# Side-chain preferences of a minibinder against a chalcone isomerase domain

The target is a chalcone isomerase domain-containing protein from Burkholderiales, possibly represented here by a single domain. Its site combines hydrophobic strand and loop residues with a second loop and a helix that carry charged and polar groups. Every structure and binding outcome below comes from computation, and none from measurement.

Target sequence: MKNIAAGARAVCATALFFLMNVGAQPAETGTPLPGMQLAGQGSLRFLGFEIYRARLWVSPGFQPEDYAAHPLALELAYRRDFTAQAIAQRSIEEMRRVGPFTAQQATRWQQALQAALPDVKAGDRLTGLYRPGAGTVFQLQGRTVGEVADPAFARLFFGIWLSPQTSEPGLRQSLLAARTPGQP

Starting binder, 69 residues: SAADERAIDKILYLFFARSAPPEALGAIEDAVRRMLRKVRSDPDGDPDLEDGLEQMLAYAQQLRREAAQ

Folding the sequences together gives this model.
Amino acid sequence: MKNIAAGARAVCATALFFLMNVGAQPAETGTPLPGMQLAGQGSLRFLGFEIYRARLWVSPGFQPEDYAAHPLALELAYRRDFTAQAIAQRSIEEMRRVGPFTAQQATRWQQALQAALPDVKAGDRLTGLYRPGAGTVFQLQGRTVGEVADPAFARLFFGIWLSPQTSEPGLRQSLLAARTPGQP
Amino acid sequence: SAADERAIDKILYLFFARSAPPEALGAIEDAVRRMLRKVRSDPDGDPDLEDGLEQMLAYAQQLRREAAQ
Repeated sequence: MKNIAAGARAVCATALFFLMNVGAQPAETGTPLPGMQLAGQGSLRFLGFEIYRARLWVSPGFQPEDYAAHPLALELAYRRDFTAQAIAQRSIEEMRRVGPFTAQQATRWQQALQAALPDVKAGDRLTGLYRPGAGTVFQLQGRTVGEVADPAFARLFFGIWLSPQTSEPGLRQSLLAARTPGQP
Repeated sequence: SAADERAIDKILYLFFARSAPPEALGAIEDAVRRMLRKVRSDPDGDPDLEDGLEQMLAYAQQLRREAAQ
């Protein structure tokens, strides 16, 4: 076990503050969608530094091999500040791993995503809600802030985390670790 | 320190968003080297932070090589 004792003490104090703050926040701290279950959670790290913690919420019938067939929600608790532009640019680049799309689609989708996203700050919770056949709704602390109503975009966008081609296979595994009770 | 944490955050933003200007990469390398010397000289230095700073330095050097091509 690494020498995380000092970090563990700081984490414990931070966790107590988070619990008190969450308890003071109204409806925006609830589940992303009614009837969803937590499938798993993990951290995105870049150069060893944590960027955000992610939680995947799934509906009955969810299967990892066919993640785009059922509603889901991906909640990102950011640990650092990013503009909507930075998130959108990075997202389009990561979608290339998931499947092909044209340069015209890339331009259109980057602009749409940038317009739908807020800037995020450390401590923000940004949630993407996926609806098969419709698109993606974005929420910040549970409040809707934007939408990209394009099913082809949405399938590739959530593939960033859920596709076997993800650049972060460890994170994918952690997001899928619990599996919902409805899965065989 | 707080200043070092802000510097790390700014560098991570620039690298994650792929928006570091080529002319800033030298200053970024210098800042990362200063922070790395501080962590290495601290007997209670965090090895995870040291490892992250080493990765950050290597990344900056890679971007500088790419910009020179």

The binder's first helix runs from target Phe49 and Arg80 towards Ala86 and Arg90, while its third helix covers target Phe46, Leu47 and Phe49. Each round makes one binder edit to the best design so far.

## 1. Gly52Ile

Binder Gly52, in the third helix, only grazes target Leu47 and Phe49. The binder bearing Gly52Ile is predicted to engage the target less tightly than the starting design does. Ile52 rests against target Phe49, but binder Leu49 loses its contact with that ring, suggesting that the added bulk displaces a neighbour.

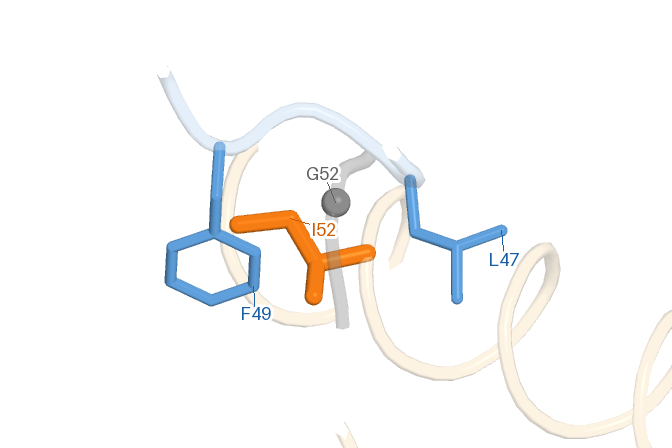
Gly52Ile beside target Leu47 and Phe49, with the old side chain gray, the new one orange and target residues blue. Each close-up shows one of several predicted models, with close polar atoms joined by dashes; the text counts only contacts that most of the models share.

## 2. Phe15Val

Binder Phe15, in the first helix, lies against target Phe46. The computed verdict on Phe15Val is a large loss. The complex can no longer be modelled reliably, perhaps because valine is too short to replace the ring and is less suited to a helix.

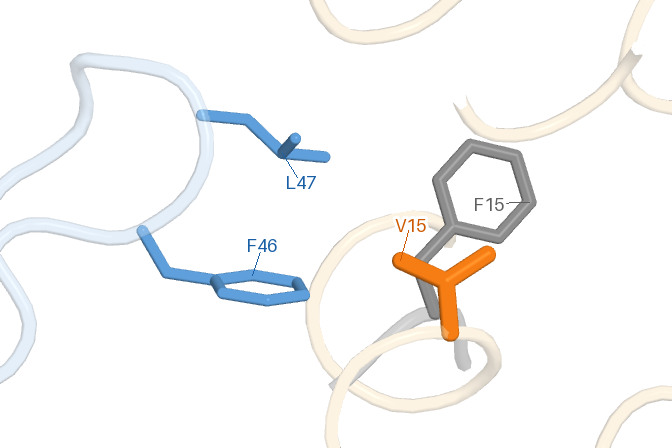
Phe15Val with target Phe46 and Leu47.

## 3. Asp9Gln

In the binder's first helix, Asp9 forms a salt bridge with target Arg80. Following Asp9Gln, the target is expected to be bound about as well as before. Glutamine hydrogen-bonds to the same arginine, so a neutral polar partner appears sufficient. The edit is not carried forward.

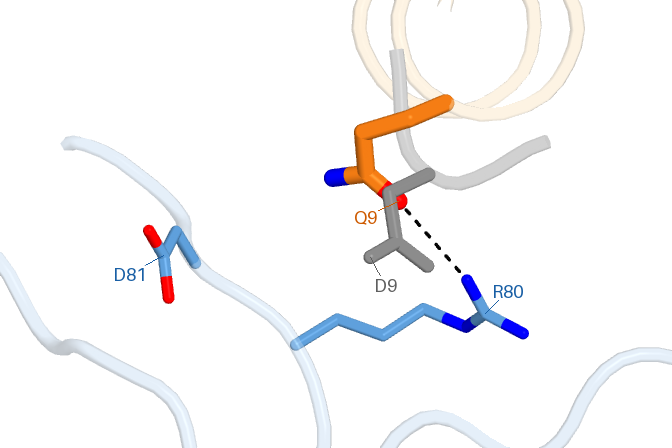
Asp9Gln with target Arg80 and Asp81.

## 4. Ala58Arg

Binder Ala58, in the third helix, has no consistent contact with the target. With Ala58Arg, the binder is predicted to engage more tightly and becomes the best design so far. Arg58 also lacks a lasting partner, and binder Phe16 loses target Leu44, so the contacts do not explain the gain.

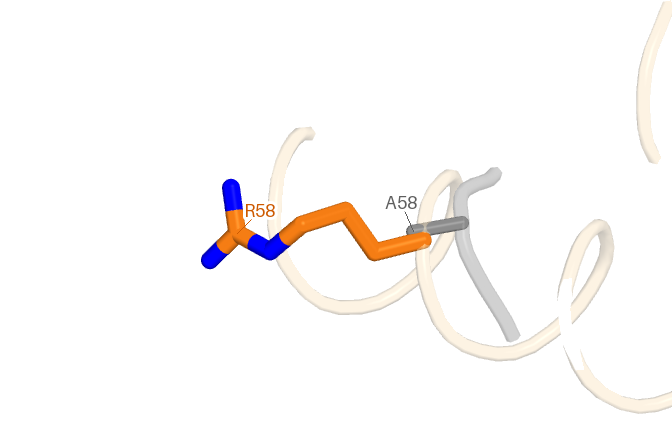
Ala58Arg, with no target residue near enough to draw.

## 5. Phe16Trp

Phe16, in the binder's first helix, touches target Phe46, Phe82 and Arg90, with a backbone hydrogen bond to the last. The modelled result of Phe16Trp is a gain, and the edit is kept. Tryptophan preserves these interactions and also reaches target Ile51, Ala86 and Ile87, probably filling the space between strand and helix more completely.

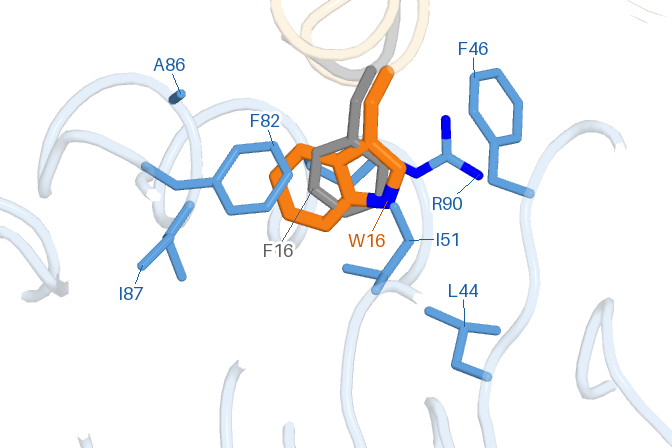
Phe16Trp among target Leu44, Phe46, Ile51, Phe82, Ala86, Ile87 and Arg90.

## 6. Asp9Leu

Binder Asp9 still pairs with target Arg80. After Asp9Leu, predicted binding is worse than for the best design so far. Leucine leans on the arginine, the pose shifts, and binder Leu49 and Met56 lose target Phe49 and Leu47, respectively. Unlike glutamine, leucine offers no side-chain hydrogen bond, which may account for the difference.

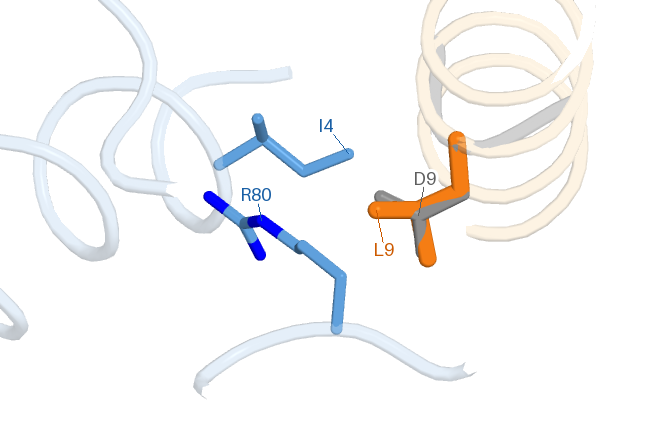
Asp9Leu with target Ile4 and Arg80, the old binder superimposed on the new pose.

## 7. Phe15Ile

Phe15Ile replaces the binder ring that meets target Phe46. This binder is predicted to hold the target far less tightly than the best design so far. Isoleucine still touches Phe46, while binder Arg18 loses its salt bridge to target Glu93. Together with valine, this suggests that a β-branched side chain substitutes poorly for a flat ring here.

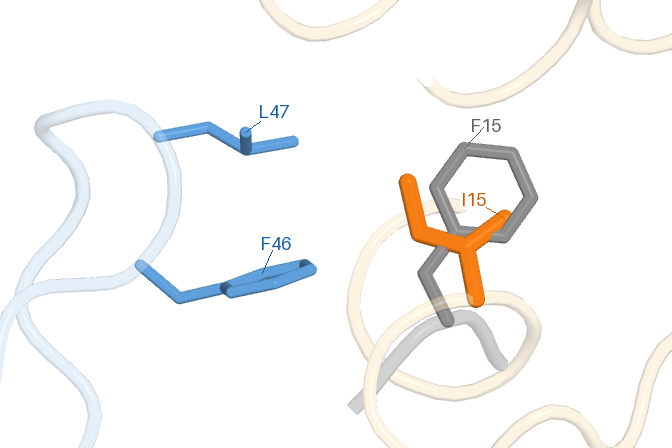
Phe15Ile with target Phe46 and Leu47, the old binder overlaid on the new pose.

## 8. Leu49Ile

Binder Leu49, in the third helix, sits against target Phe49. The computed verdict on Leu49Ile is neutral, and leucine stays. Isoleucine only brushes the ring, while binder Leu12 gains target Leu47. Either the original contact contributes little or the new one compensates.

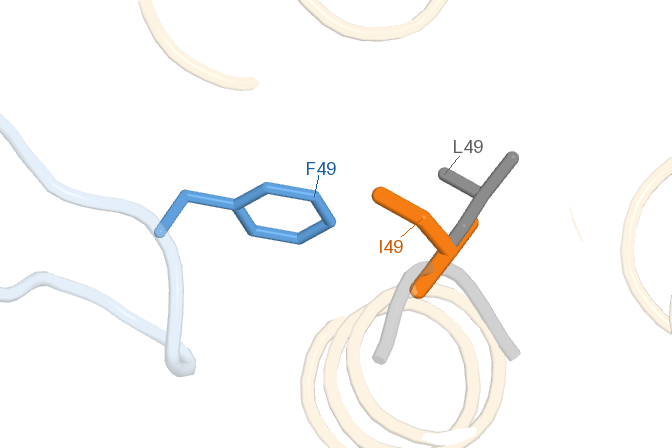
Leu49Ile with target Phe49.

## 9. Tyr59Arg

Further along that helix, binder Tyr59 covers target Phe46 and Leu47. Following Tyr59Arg, the target is expected to be bound less well than by the best design so far. Arginine retains only the Leu47 contact, and its flexible, charged side chain probably suits this hydrophobic patch less than a ring does.

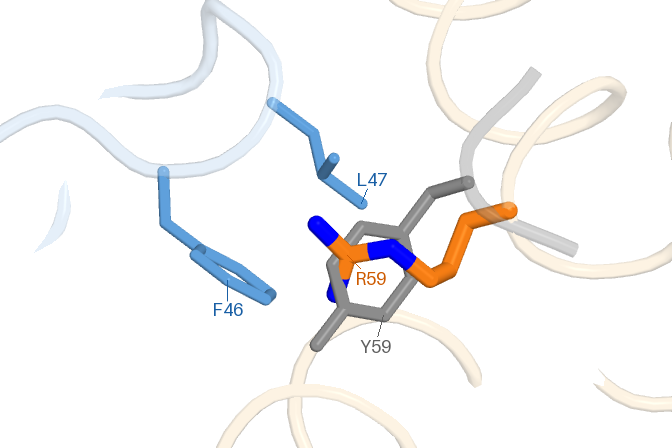
Tyr59Arg with target Phe46 and Leu47.

## 10. Trp16Ile

Binder Trp16 contacts target Phe46, Ile51, Phe82, Ala86, Ile87 and Arg90. The binder bearing Trp16Ile is modelled as engaging less tightly than the best design so far. Isoleucine keeps Phe46, Ile51 and Phe82 but loses the rest, including the backbone hydrogen bond to Arg90. It seems too short to reach the target helix.

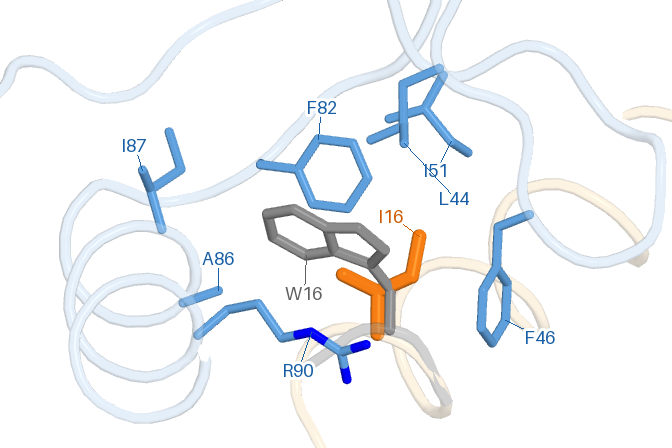
Trp16Ile among target Leu44, Phe46, Ile51, Phe82, Ala86, Ile87 and Arg90.

## 11. Tyr13Asp

Tyr13, in the binder's first helix, touches target Phe82, Thr83 and Ala86 and hydrogen-bonds to Thr83. Tyr13Asp registers as a predicted gain and is carried forward. Aspartate gives up Ala86, keeps the other interactions and adds a hydrogen bond to the Thr83 backbone, while binder Glu5 gains a salt bridge with target Arg80. These polar links plausibly outweigh the packing lost elsewhere, including that of binder Tyr59 against target Phe46.

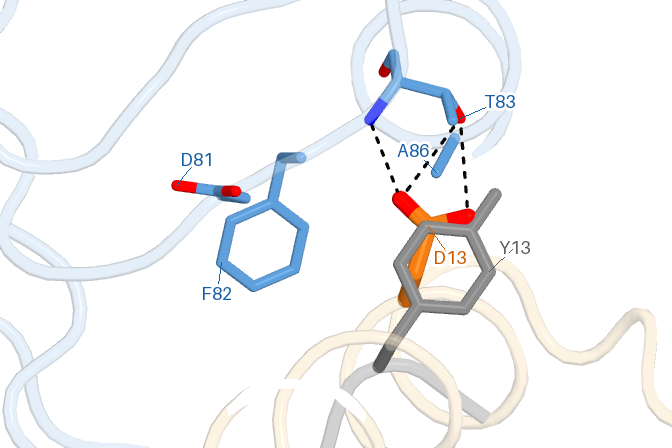
Tyr13Asp with target Asp81, Phe82, Thr83 and Ala86.

## 12. Ile8Asp

Binder Ile8, in the first helix, rests on target Phe49. After Ile8Asp, binding is expected to be far worse than for the best design so far. Aspartate still meets the ring and forms a salt bridge with target Arg80, but binder Glu5 loses its own. The likely cost is placing a charge against a hydrophobic surface while merely exchanging salt bridges.

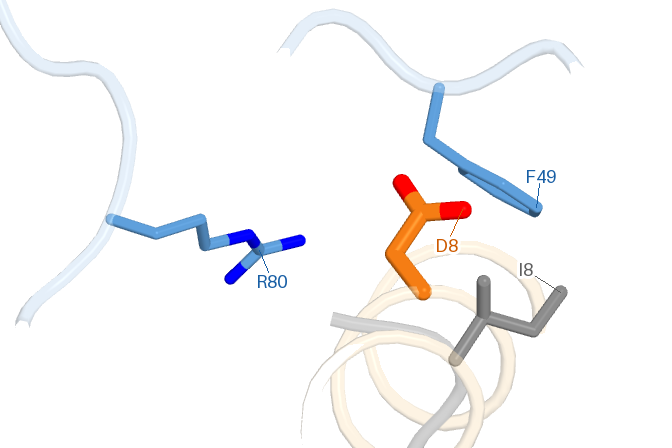
Ile8Asp with target Phe49 and Arg80, the old binder superimposed on the new pose.

## 13. Phe15Tyr

Phe15Tyr adds a hydroxyl to the binder ring beside target Phe46. The resulting binder is predicted to engage less tightly than the best design so far. Tyrosine touches target Phe46 and Leu47, but binder Trp16 loses its backbone hydrogen bond to target Arg90, and binder Ala17 its packing against target Gln89. Accommodating the hydroxyl may disturb these neighbours.

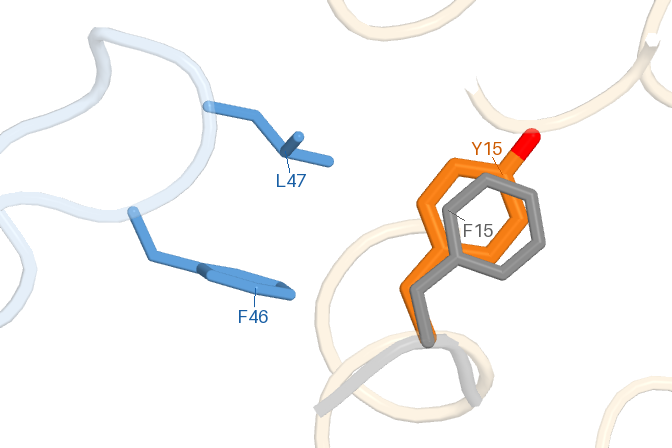
Phe15Tyr with target Phe46 and Leu47.

## 14. Asp9Arg

Binder Asp9 now touches both target Arg80, its salt-bridge partner, and the like-charged target Asp81. The computed verdict on Asp9Arg is a large loss. Arg9 finds no stable contact, and the bridge from binder Glu5 to Arg80 also disappears. Repulsion from Arg80 probably outweighs any attraction to Asp81.

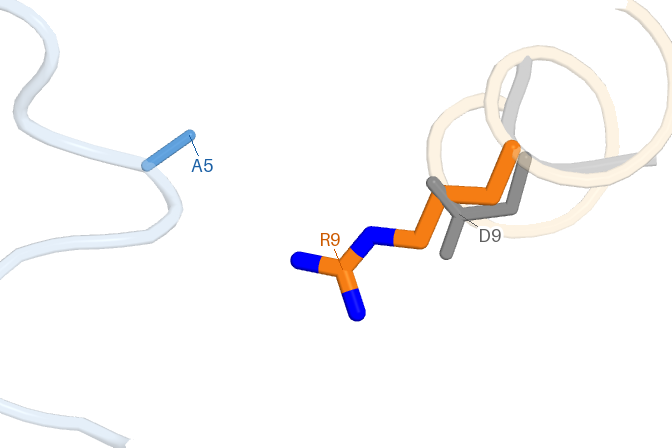
Asp9Arg with target Ala5, the old binder overlaid on the new pose.

## 15. Gly52Ile

Binder Gly52 still lightly touches target Leu47 and Phe49. Following Gly52Ile in this background, predicted binding is far worse than for the best design so far. Isoleucine again meets Phe49, while target Arg80 loses its salt bridge with binder Glu5 and gains one with binder Asp13. Both rounds with this edit suggest that bulk here alters how the binder sits.

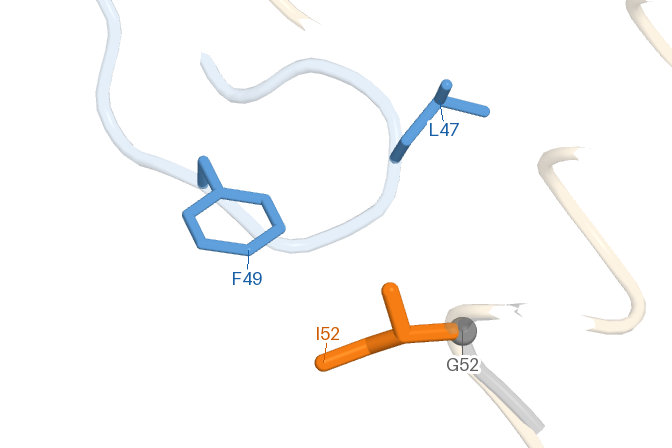
Gly52Ile with target Leu47 and Phe49, the old binder superimposed on the new pose.

## 16. Trp16Tyr

Binder Trp16 now lies against target Leu44, Phe46, Phe82, Ala86 and Arg90. The binder bearing Trp16Tyr is predicted to engage about as tightly as the best design so far, which keeps tryptophan. Tyrosine preserves all these contacts except Ala86, along with the backbone hydrogen bond to Arg90, so either long aromatic side chain appears able to span the site.

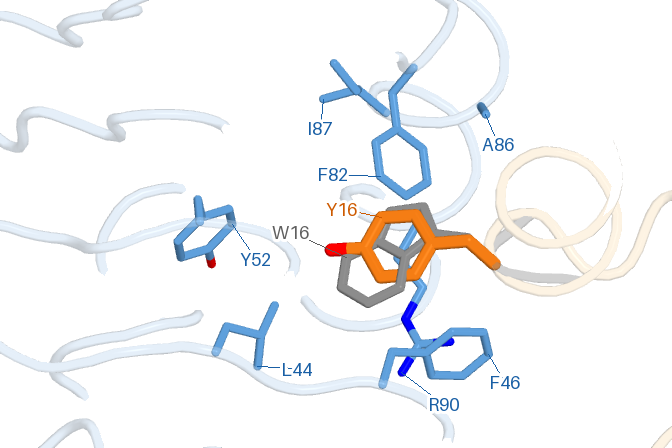
Trp16Tyr among target Leu44, Phe46, Tyr52, Phe82, Ala86, Ile87 and Arg90.

## What the predictions favor

The best design overall carries Tyr13Asp, Phe16Trp and Ala58Arg. Its interface is confidently modelled, and its predicted binding is far better than that of the starting design.

Final sequence: SAADERAIDKILDLFWARSAPPEALGAIEDAVRRMLRKVRSDPDGDPDLEDGLEQMLRYAQQLRREAAQ

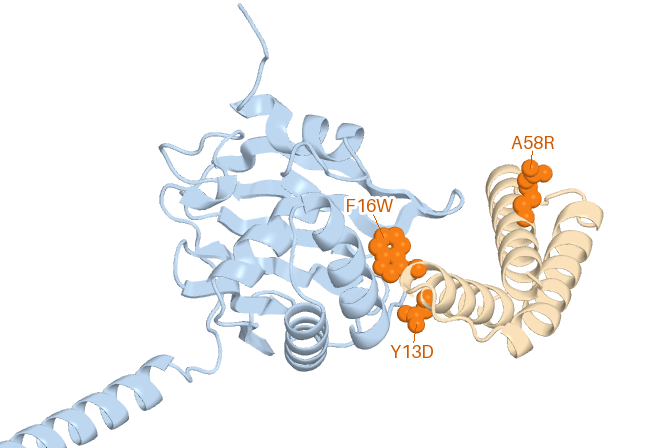
The final complex, with the target pale blue, the binder pale orange and side chains that differ from the start as orange spheres.

Against the target's hydrophobic surface, the predictions favor phenylalanine at binder position 15, beside target Phe46, and tryptophan or tyrosine at 16, reaching across to the target helix. They also favor isoleucine over aspartate at binder position 8 and tyrosine over arginine at 59, while 49 accepts leucine or isoleucine.

Along the target loop from Arg80 to Thr83, they favor hydrogen-bond acceptors: aspartate at binder position 13 and aspartate or glutamine at 9, with binder Glu5 also pairing with Arg80. Arginine is preferred to alanine at binder position 58, without an evident contact to explain it.

The binder edits they disfavor are valine, isoleucine or, less severely, tyrosine at 15, isoleucine at 16 or in place of Gly52, and leucine or especially arginine at 9. Several of these add contacts, so a new contact is best judged alongside whatever it displaces.